A cysteine lies amid leucines, phenylalanines and charged side chains on a helical face of the target, a BTB domain-containing protein from Triticinae (the sequence may cover just one domain). The binder directed at this face is a nanobody of 122 residues.

Target sequence: MQPAVFRALLHFIYTDSLPGGEDEDTEMAQLLLVAADRYAMERLKLVCQSILCKDLNVDTVATTLALADQHNCDELKDGCLEFIEISDTNAMDDVVATQGFKDLKVTCPSLIVDALEKRRKFRKA

Starting nanobody: QVQLQESGGGLVQPGGSLTLSCAASGYTGGIPTMGWFRQAPGKENEGVAAINYSGSTITYADSVKGRFTISRDNAKDTVYLRMNSLKPEDTAIYYCASGFGLRLRGEFVNYWGQGTQVTVSS

Modelled complex:
């Protein structure tokens, strides 16, 4: 565990809040989500999901979707899938070009199918 | 800068009806799940109804099922809450909300409106 992640965990235990509040960066929130799930810190897990959902963009959504699936974050997973469903063609091209999306094609192609099915069913490209 | 603007609140007698509207602006692309929450004086905020972008997923609080109907018009970027058979316990400030993956718990609300008062009184 990185020292910054450990300090943020301790801060949360003592204060019920993160050092950066709702302005934690995406990478830190992702690392904290993994730690919160590992140590069964359910309130921190929800706080991290809220931060990641607010910070969703074309560069982060595929990685966040993978984490949400891996760590049973159903609400965050639904948020990522909705982001993809409503993205325009240019935004979707950017998502597909990310390393996170390329990684998903290898590690969990069923998530890709789920995302594309939601997009096809309710979107007119 | 996303903005949510509610309208349609007011005073109504028990058994009456109202329709609330919420117009969203400032989103790039489609507007994610939208919903309605309410807060009665001295009570906690309560999720009332939510509807996703396509309208394929709709949820209601048990207390309003069968009486309230949520719908959306994506051409106008507007969500509606049709409230029928209103009761005094429906009296509250009603807030529009939006967010990716939004559910009635309110954990994933990205944006809130300013609220519109609904008063059900004989």
């Amino acid at each position: 565990m990185q020292p910054a992640v450990f300090r943020a965990l301790l801060h949360f235990i003592y204060t019920d809040s993160l050092p950066g509040g709702e302005d934690e960066d995406t990478e830190m929130a992702q690392l904290l989500l993994v730690a919160a799930d590992r140590y069964a810190m359910e309130r921190l897990k929800l706080v991290c999901q809220s931060i990641l959902c607010k910070d969703l963009n074309v560069d982060t959504v595929a990685t966040t979707l993978a984490l949400a699936d891996q760590h049973n974050c159903d609400e965050l997973k639904d948020g990522c899938l909705e982001f993809i469903e409503i993205s325009d063609t240019n935004a979707m091209d950017d998502v597909v070009a990310t390393q996170g999306f390329k990684d998903l094609k290898v590690t969990c192609p069923s998530l890709i199918v789920d995302a594309l099915e939601k997009r096809r069913k309710f979107r007119k490209a | 800068q996303v903005q949510l603007q509610e309208s349609g609140g007011g005073l109504v007698q028990p058994g009456g009806s109202l329709t609330l509207s919420c117009a969203a602006s400032g989103y790039t692309g489609g507007i994610p799940t939208m919903g309605w929450f309410r807060q009665a004086p001295g009570k906690e905020n309560e999720g009332v109804a939510a509807i996703n972008y396509s309208g394929s997923t709709i949820t209601y609080a048990d207390s309003v099922k069968g009486r309230f109907t949520i719908s959306r018009d994506n051409a106008k970027d507007t969500v509606y809450l049709r409230m029928n058979s209103l009761k005094p316990e429906d009296t509250a400030i009603y807030y529009c909300a939006s967010g990716f993956g939004l559910r009635l718990r309110g954990e994933f609300v990205n944006y809130w409106g300013q609220g519109t008062q609904v008063t059900v009184s004989s």

Residues are numbered sequentially along each chain, with no antibody numbering scheme. Every structure and outcome here comes from a model's prediction, and none from an assay. Each mutant is made from the working design, the best so far, and compared with it. At first, the working design is the starting nanobody.

## Mutant 1: P32L, G101N, E107S

In the binder's CDR1, P32 rests against target I86. In CDR3, G101 and E107 make backbone hydrogen bonds to target E82 and S50, respectively. Replacing all three is predicted to weaken binding greatly. The model cannot place the mutant with confidence, and no single mutation can be blamed. All three are dropped.

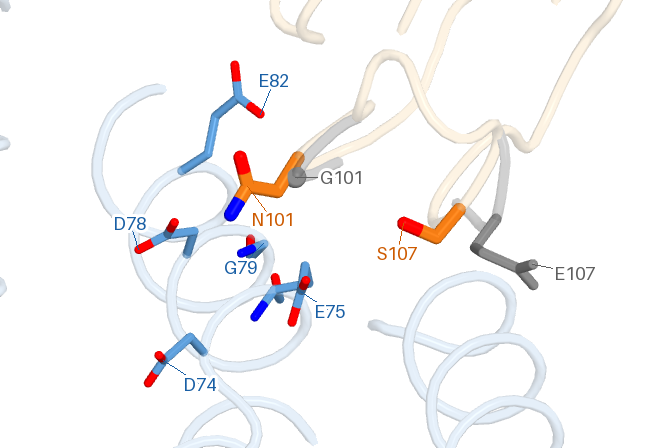
G101N and E107S laid onto the earlier pose near target E75, D78 and E82, with old side chains gray, new ones orange and target residues blue. These views use one predicted model apiece and draw its polar contacts as dashes; the discussion ignores those that don't recur across predictions.

## Mutant 2: P32T

Here only P32, the binder's proline against target I86, changes. Computed binding goes down sharply, and no reliable pose emerges. Proline restricts the backbone, so the more flexible threonine may fail to hold CDR1 in shape. The proline stays.

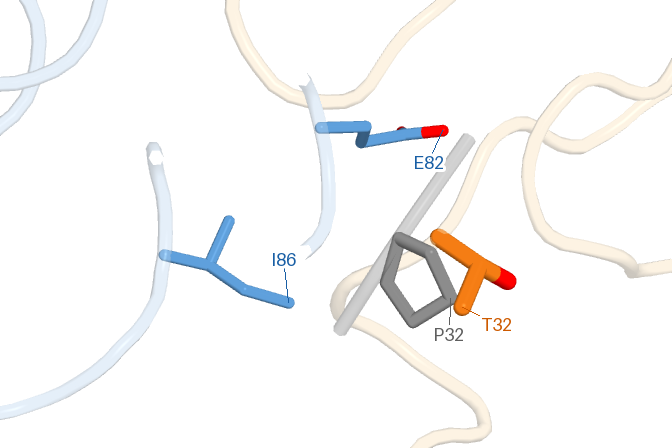
P32T beside target E82 and I86.

## Mutant 3: R103S

R103, in CDR3, lies against target E75 and forms salt bridges with E75 and D78. With serine in its place, the design is predicted to bind about as well as before. S103 makes no lasting contact, and binder P32 loses touch with target I86. The salt bridges seem to add little in this design, perhaps because water competes for the charges. With no gain, the working design keeps its arginine.

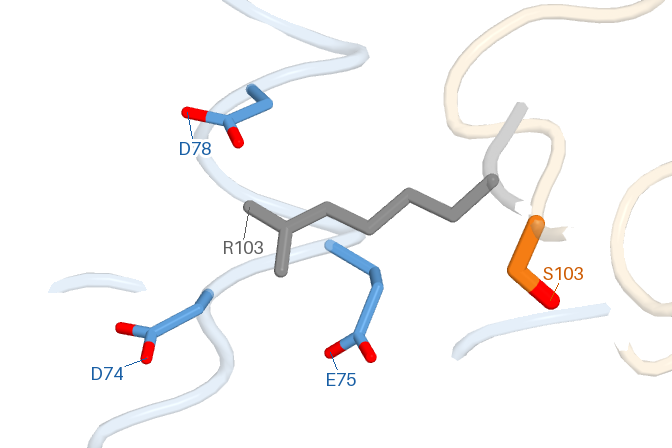
R103S near target D74, E75 and D78.

## Mutant 4: T33Y, G101Y, F108V

Binder T33, in CDR1, hydrogen-bonds to target E82 through both backbone and side chain, and G101 bonds to the same glutamate. F108, in CDR3, nestles among target Q49, S50, C53, E75 and L76. The triple mutant is far less likely to bind, by the model, and its position is uncertain. The tyrosines may crowd E82, or valine may underfill the space left by the ring, but these effects cannot be separated. None of the mutations is kept.

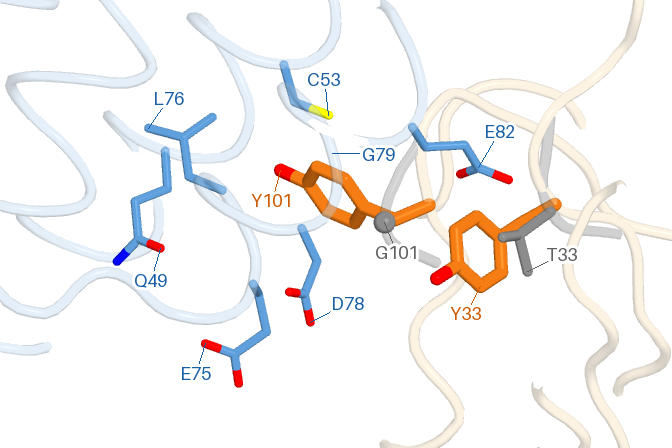
G101Y and T33Y laid onto the earlier pose, with target E75, D78, G79 and E82.

## Mutant 5: F108Y

This mutation adds just a hydroxyl to the binder ring that sits by target C53 and L76. It is predicted to destabilize the complex severely, leaving no trustworthy pose. A likely explanation is that the ring occupies a close-fitting, largely nonpolar spot, with neither room nor a partner for a hydroxyl. Phenylalanine remains.

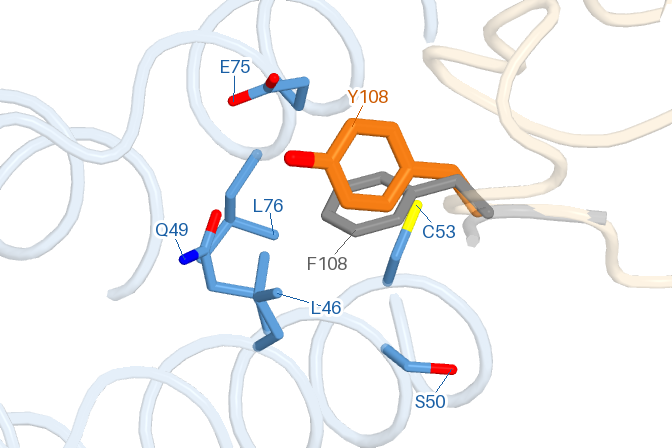
F108Y laid onto the earlier pose among target Q49, S50, C53, E75 and L76.

## Mutant 6: G101V

Binder G101, whose backbone bonds to target E82, receives a branched side chain. The mutant is predicted to bind worse. V101 touches target C53 and E75, but the hydrogen bond disappears, binder F108 loses C53, and binder P32 loses I86. The added bulk appears to disturb its neighbors' contacts, so glycine is retained.

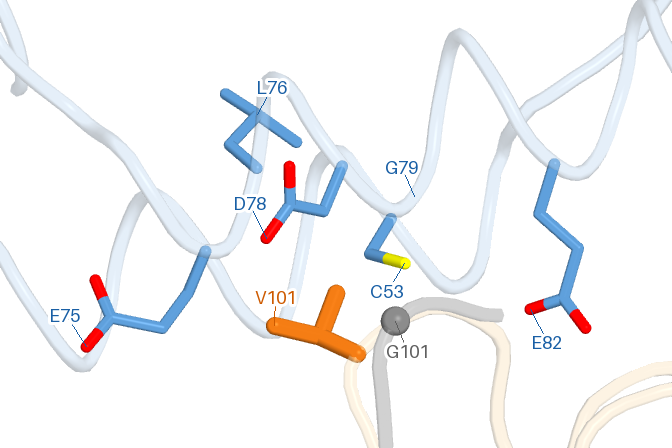
G101V with target C53, E75, G79 and E82.

## Mutant 7: F108R

Arginine replaces the binder's phenylalanine in the patch around target C53. Computed binding falls steeply, and the model settles on no dependable arrangement. Although target E75 offers an opposite charge, a flexible, charged side chain probably cannot reproduce the ring's packing. The mutation is discarded.

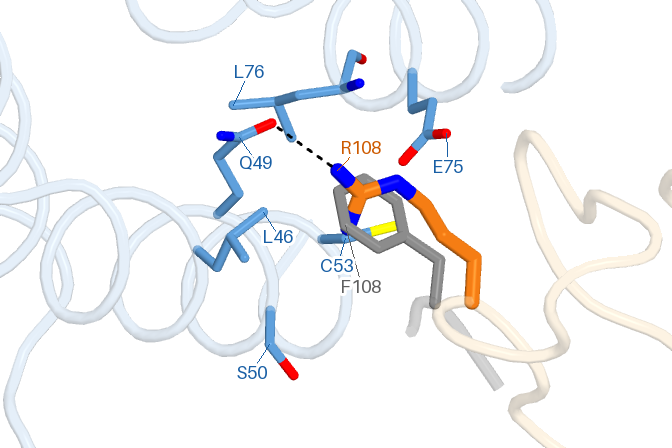
F108R among target L46, Q49, C53, E75 and L76.

## Mutant 8: G30A, Y53F, F100Y

Three binder loops change together around target I86. G30 in CDR1 only grazes it, Y53 in CDR2 leans on it, and F100 in CDR3 contacts it along with target L56, G79, E82 and F83. The combination is predicted to strengthen binding and becomes the working design.

A30 now presses against I86, F53 reaches target F122 as well as I86, and Y100 keeps the partners of the old ring. Fuller nonpolar packing around I86 is a plausible reason, though the credit belongs to the set as a whole.

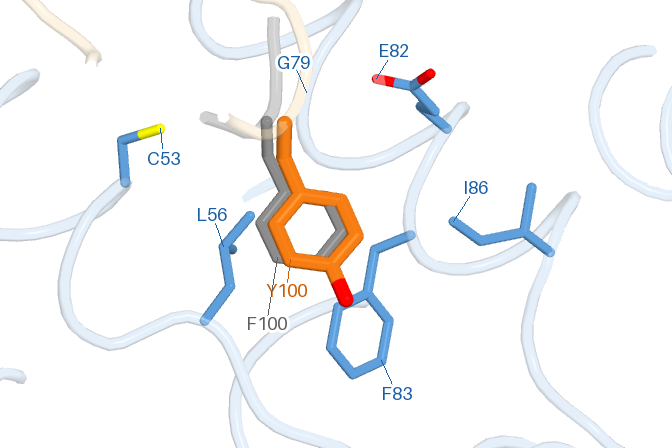
F100Y with target L56, G79, E82, F83 and I86.

## Mutant 9: I31L, P32A, R105D

In CDR1, I31 brushes target I86 and P32 rests on it, while R105 in CDR3 forms a salt bridge with target E75. By the model, this mutant is much less likely to bind, and it has no convincing pose. Losing the proline fits the P32T result, but aspartate could also repel E75, and the effect of I31L is unknown. The working design is unchanged.

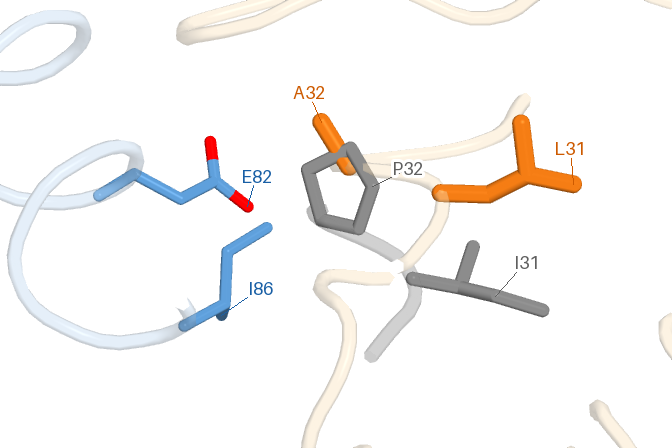
P32A and I31L near target E82 and I86.

## Mutant 10: R103N

In the working design, binder R103 lies along target D74 and E75 and pairs with D78. Asparagine here is predicted to weaken binding, and it makes only a glancing contact with E75. Losing reach and charge at an acidic patch seems a natural cause, yet serine lost both without penalty in the starting design. The arginine's value may depend on its surroundings, and the contacts do not settle the matter. R103 stays.

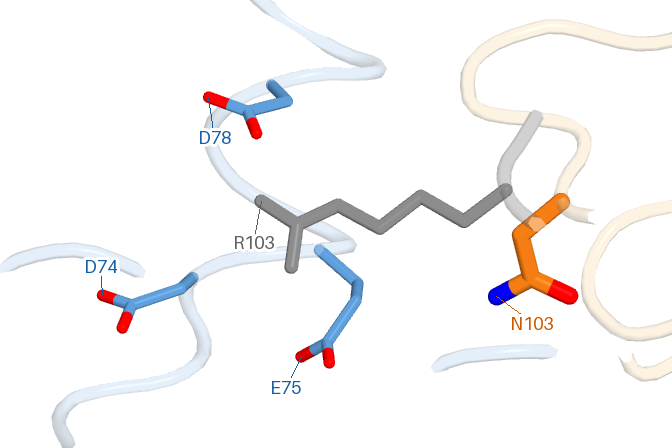
R103N near target D74, E75 and D78.

## Mutant 11: N110H

N110, toward the end of CDR3, just skims target C53 and K54. With histidine there, computed binding goes up. H110 lies against K54, and binder F108 gains contact with target L46. The imidazole ring may offer a broader surface to the lysine's hydrocarbon stem and help seat the loop. N110H joins the working design.

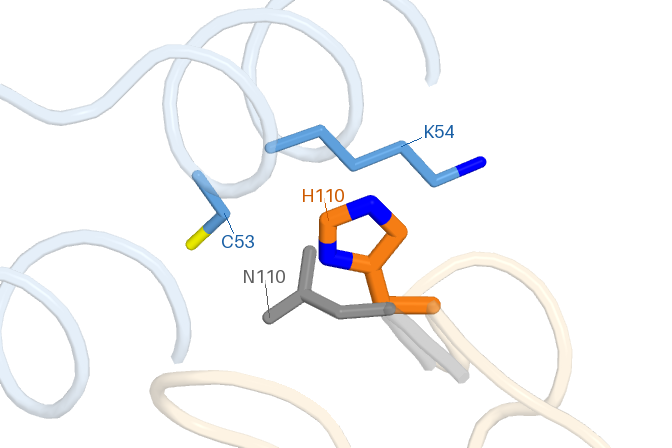
N110H beside target C53 and K54.

## Mutant 12: N52K

Binder N52, in CDR2, makes only faint contact with target E82. The lysine mutant is predicted to bind worse. K52 forms no salt bridge and remains just as marginal to E82.

Meanwhile, CDR3 contacts shift. Binder R103 gains a salt bridge to target E75, E107 a backbone hydrogen bond to target S50, and H110 a contact with target C53. However, R103 loses target D74 and F108 loses target L46. This exchange does not clearly explain the decline, and the mutation is set aside.

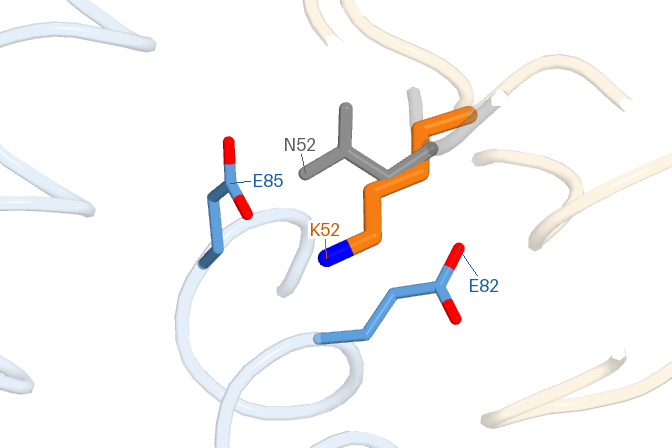
N52K near target E82 and E85.

## Mutant 13: I31L, Y100S, E107W

Binder I31 is at the fringe of target I86, and E107 lightly touches target L46 and S50. Y100 spreads across target L56, G79, E82, F83 and I86. Together, the mutations are predicted to destabilize the complex greatly, and the model finds no secure placement. Removing the Y100 ring is the obvious suspect, but it is not tested alone. Nothing is carried forward.

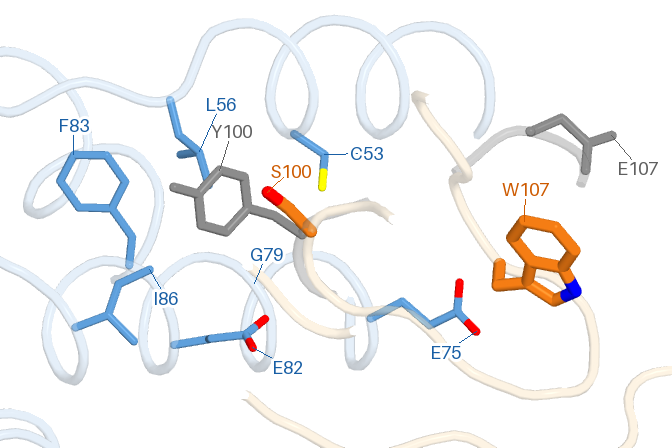
Y100S and E107W with target L56, E75, E82, F83 and I86.

## Mutant 14: G101F

Binder G101 now sits close to target E75, D78, G79 and E82, scarcely touching them. Phenylalanine makes the design less likely to bind, by the model.

F101 contacts D78 and makes a backbone hydrogen bond to E82, and binder H110 reaches target C53. Binder R103 switches its salt bridge from D78 to E75 and leaves target D74, while binder R105 loses its bridge to E75. As with valine, a side chain here seems to make contacts at its neighbors' expense. Glycine stays.

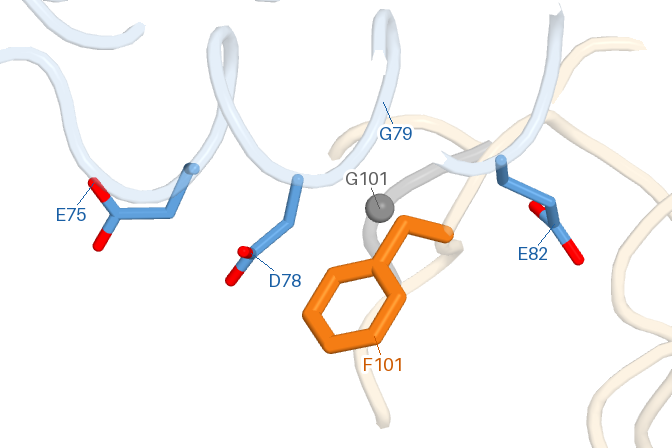
G101F with target E75, D78, G79 and E82.

## Mutant 15: R105F

Binder R105 lies against target L46 and forms a salt bridge with target E75. Phenylalanine is predicted to stabilize the complex. F105 gives up the bridge and keeps the contact with L46, which suggests that a nonpolar partner for this leucine is worth more than the charge pair. R105F enters the working design.

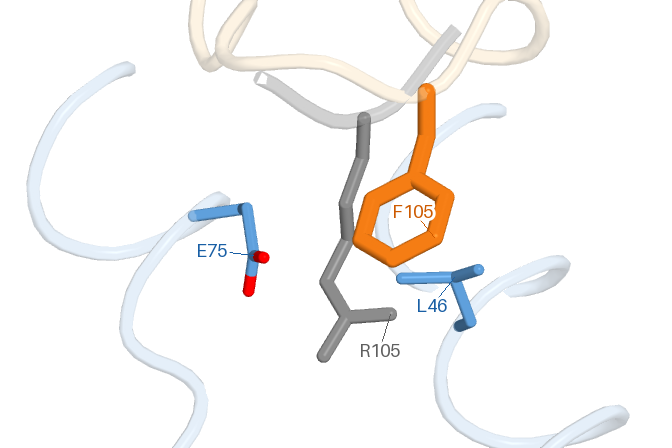
R105F with target L46 and E75.

## Mutant 16: F108R

This mutation is tried again in the updated design, where binder F108 contacts target L46, Q49, S50, C53 and E75. Computed binding drops by a wide margin.

This time the model does place R108, which hydrogen-bonds to Q49, touches C53 and forms a salt bridge with E75. Binder G101 also regains its backbone bond to target E82. Contacts with L46 and S50 are lost, however, and the new polar bonds apparently cannot make up for the ring's fit. F108 is retained.

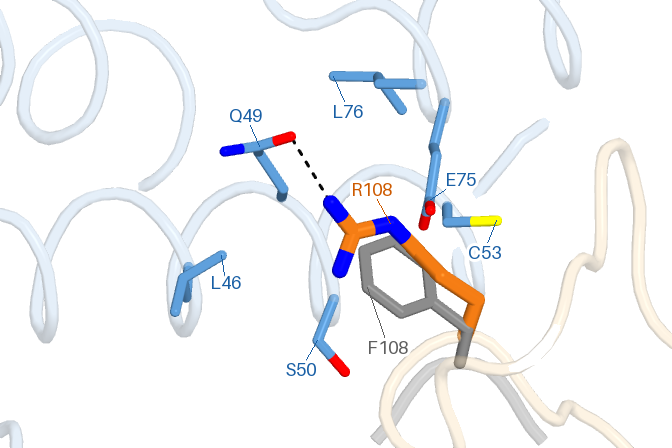
F108R with target L46, Q49, S50, C53 and E75.

## What the target asks of a binder

The best design is mutant 15, carrying G30A, Y53F, F100Y, R105F and N110H. It is predicted to bind far better than the starting nanobody, and its interface is modelled with confidence.

Final nanobody: QVQLQESGGGLVQPGGSLTLSCAASGYTGAIPTMGWFRQAPGKENEGVAAINFSGSTITYADSVKGRFTISRDNAKDTVYLRMNSLKPEDTAIYYCASGYGLRLFGEFVHYWGQGTQVTVSS

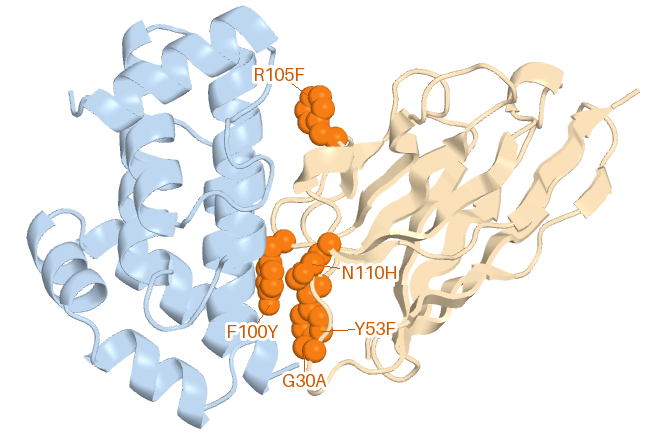
The final complex, with the target pale blue, the binder pale orange and side chains that differ from the start as orange spheres.

The predictions favor nonpolar packing in two areas. Around target L46 and C53, binder F105 meets the leucine, and F108 spans L46, Q49, S50, C53 and E75. Position 108 wants phenylalanine, since even tyrosine carries a large predicted cost. Around target I86, the favored set is a small alanine at binder position 30, phenylalanine at 53 reaching target F122, and an aromatic ring at 100 covering target L56 and F83.

Polar contacts complete the modelled interface. Target E82 takes hydrogen bonds from binder T33 and the backbone of F53. Binder R103 pairs with target D78, though its benefit appears to depend on context, and binder E107 pairs with target R43 and makes a backbone bond to K54. Histidine is favored over asparagine at binder position 110, although it is not among the final model's main contacts.

The predictions argue against replacing the binder's P32, adding bulk at G101, or placing a polar or charged group at 108. They also discourage adding a positive charge merely because a glutamate is near: lysine at 52 and arginine at 108 both lower computed binding, whereas exchanging arginine for phenylalanine at 105 raises it.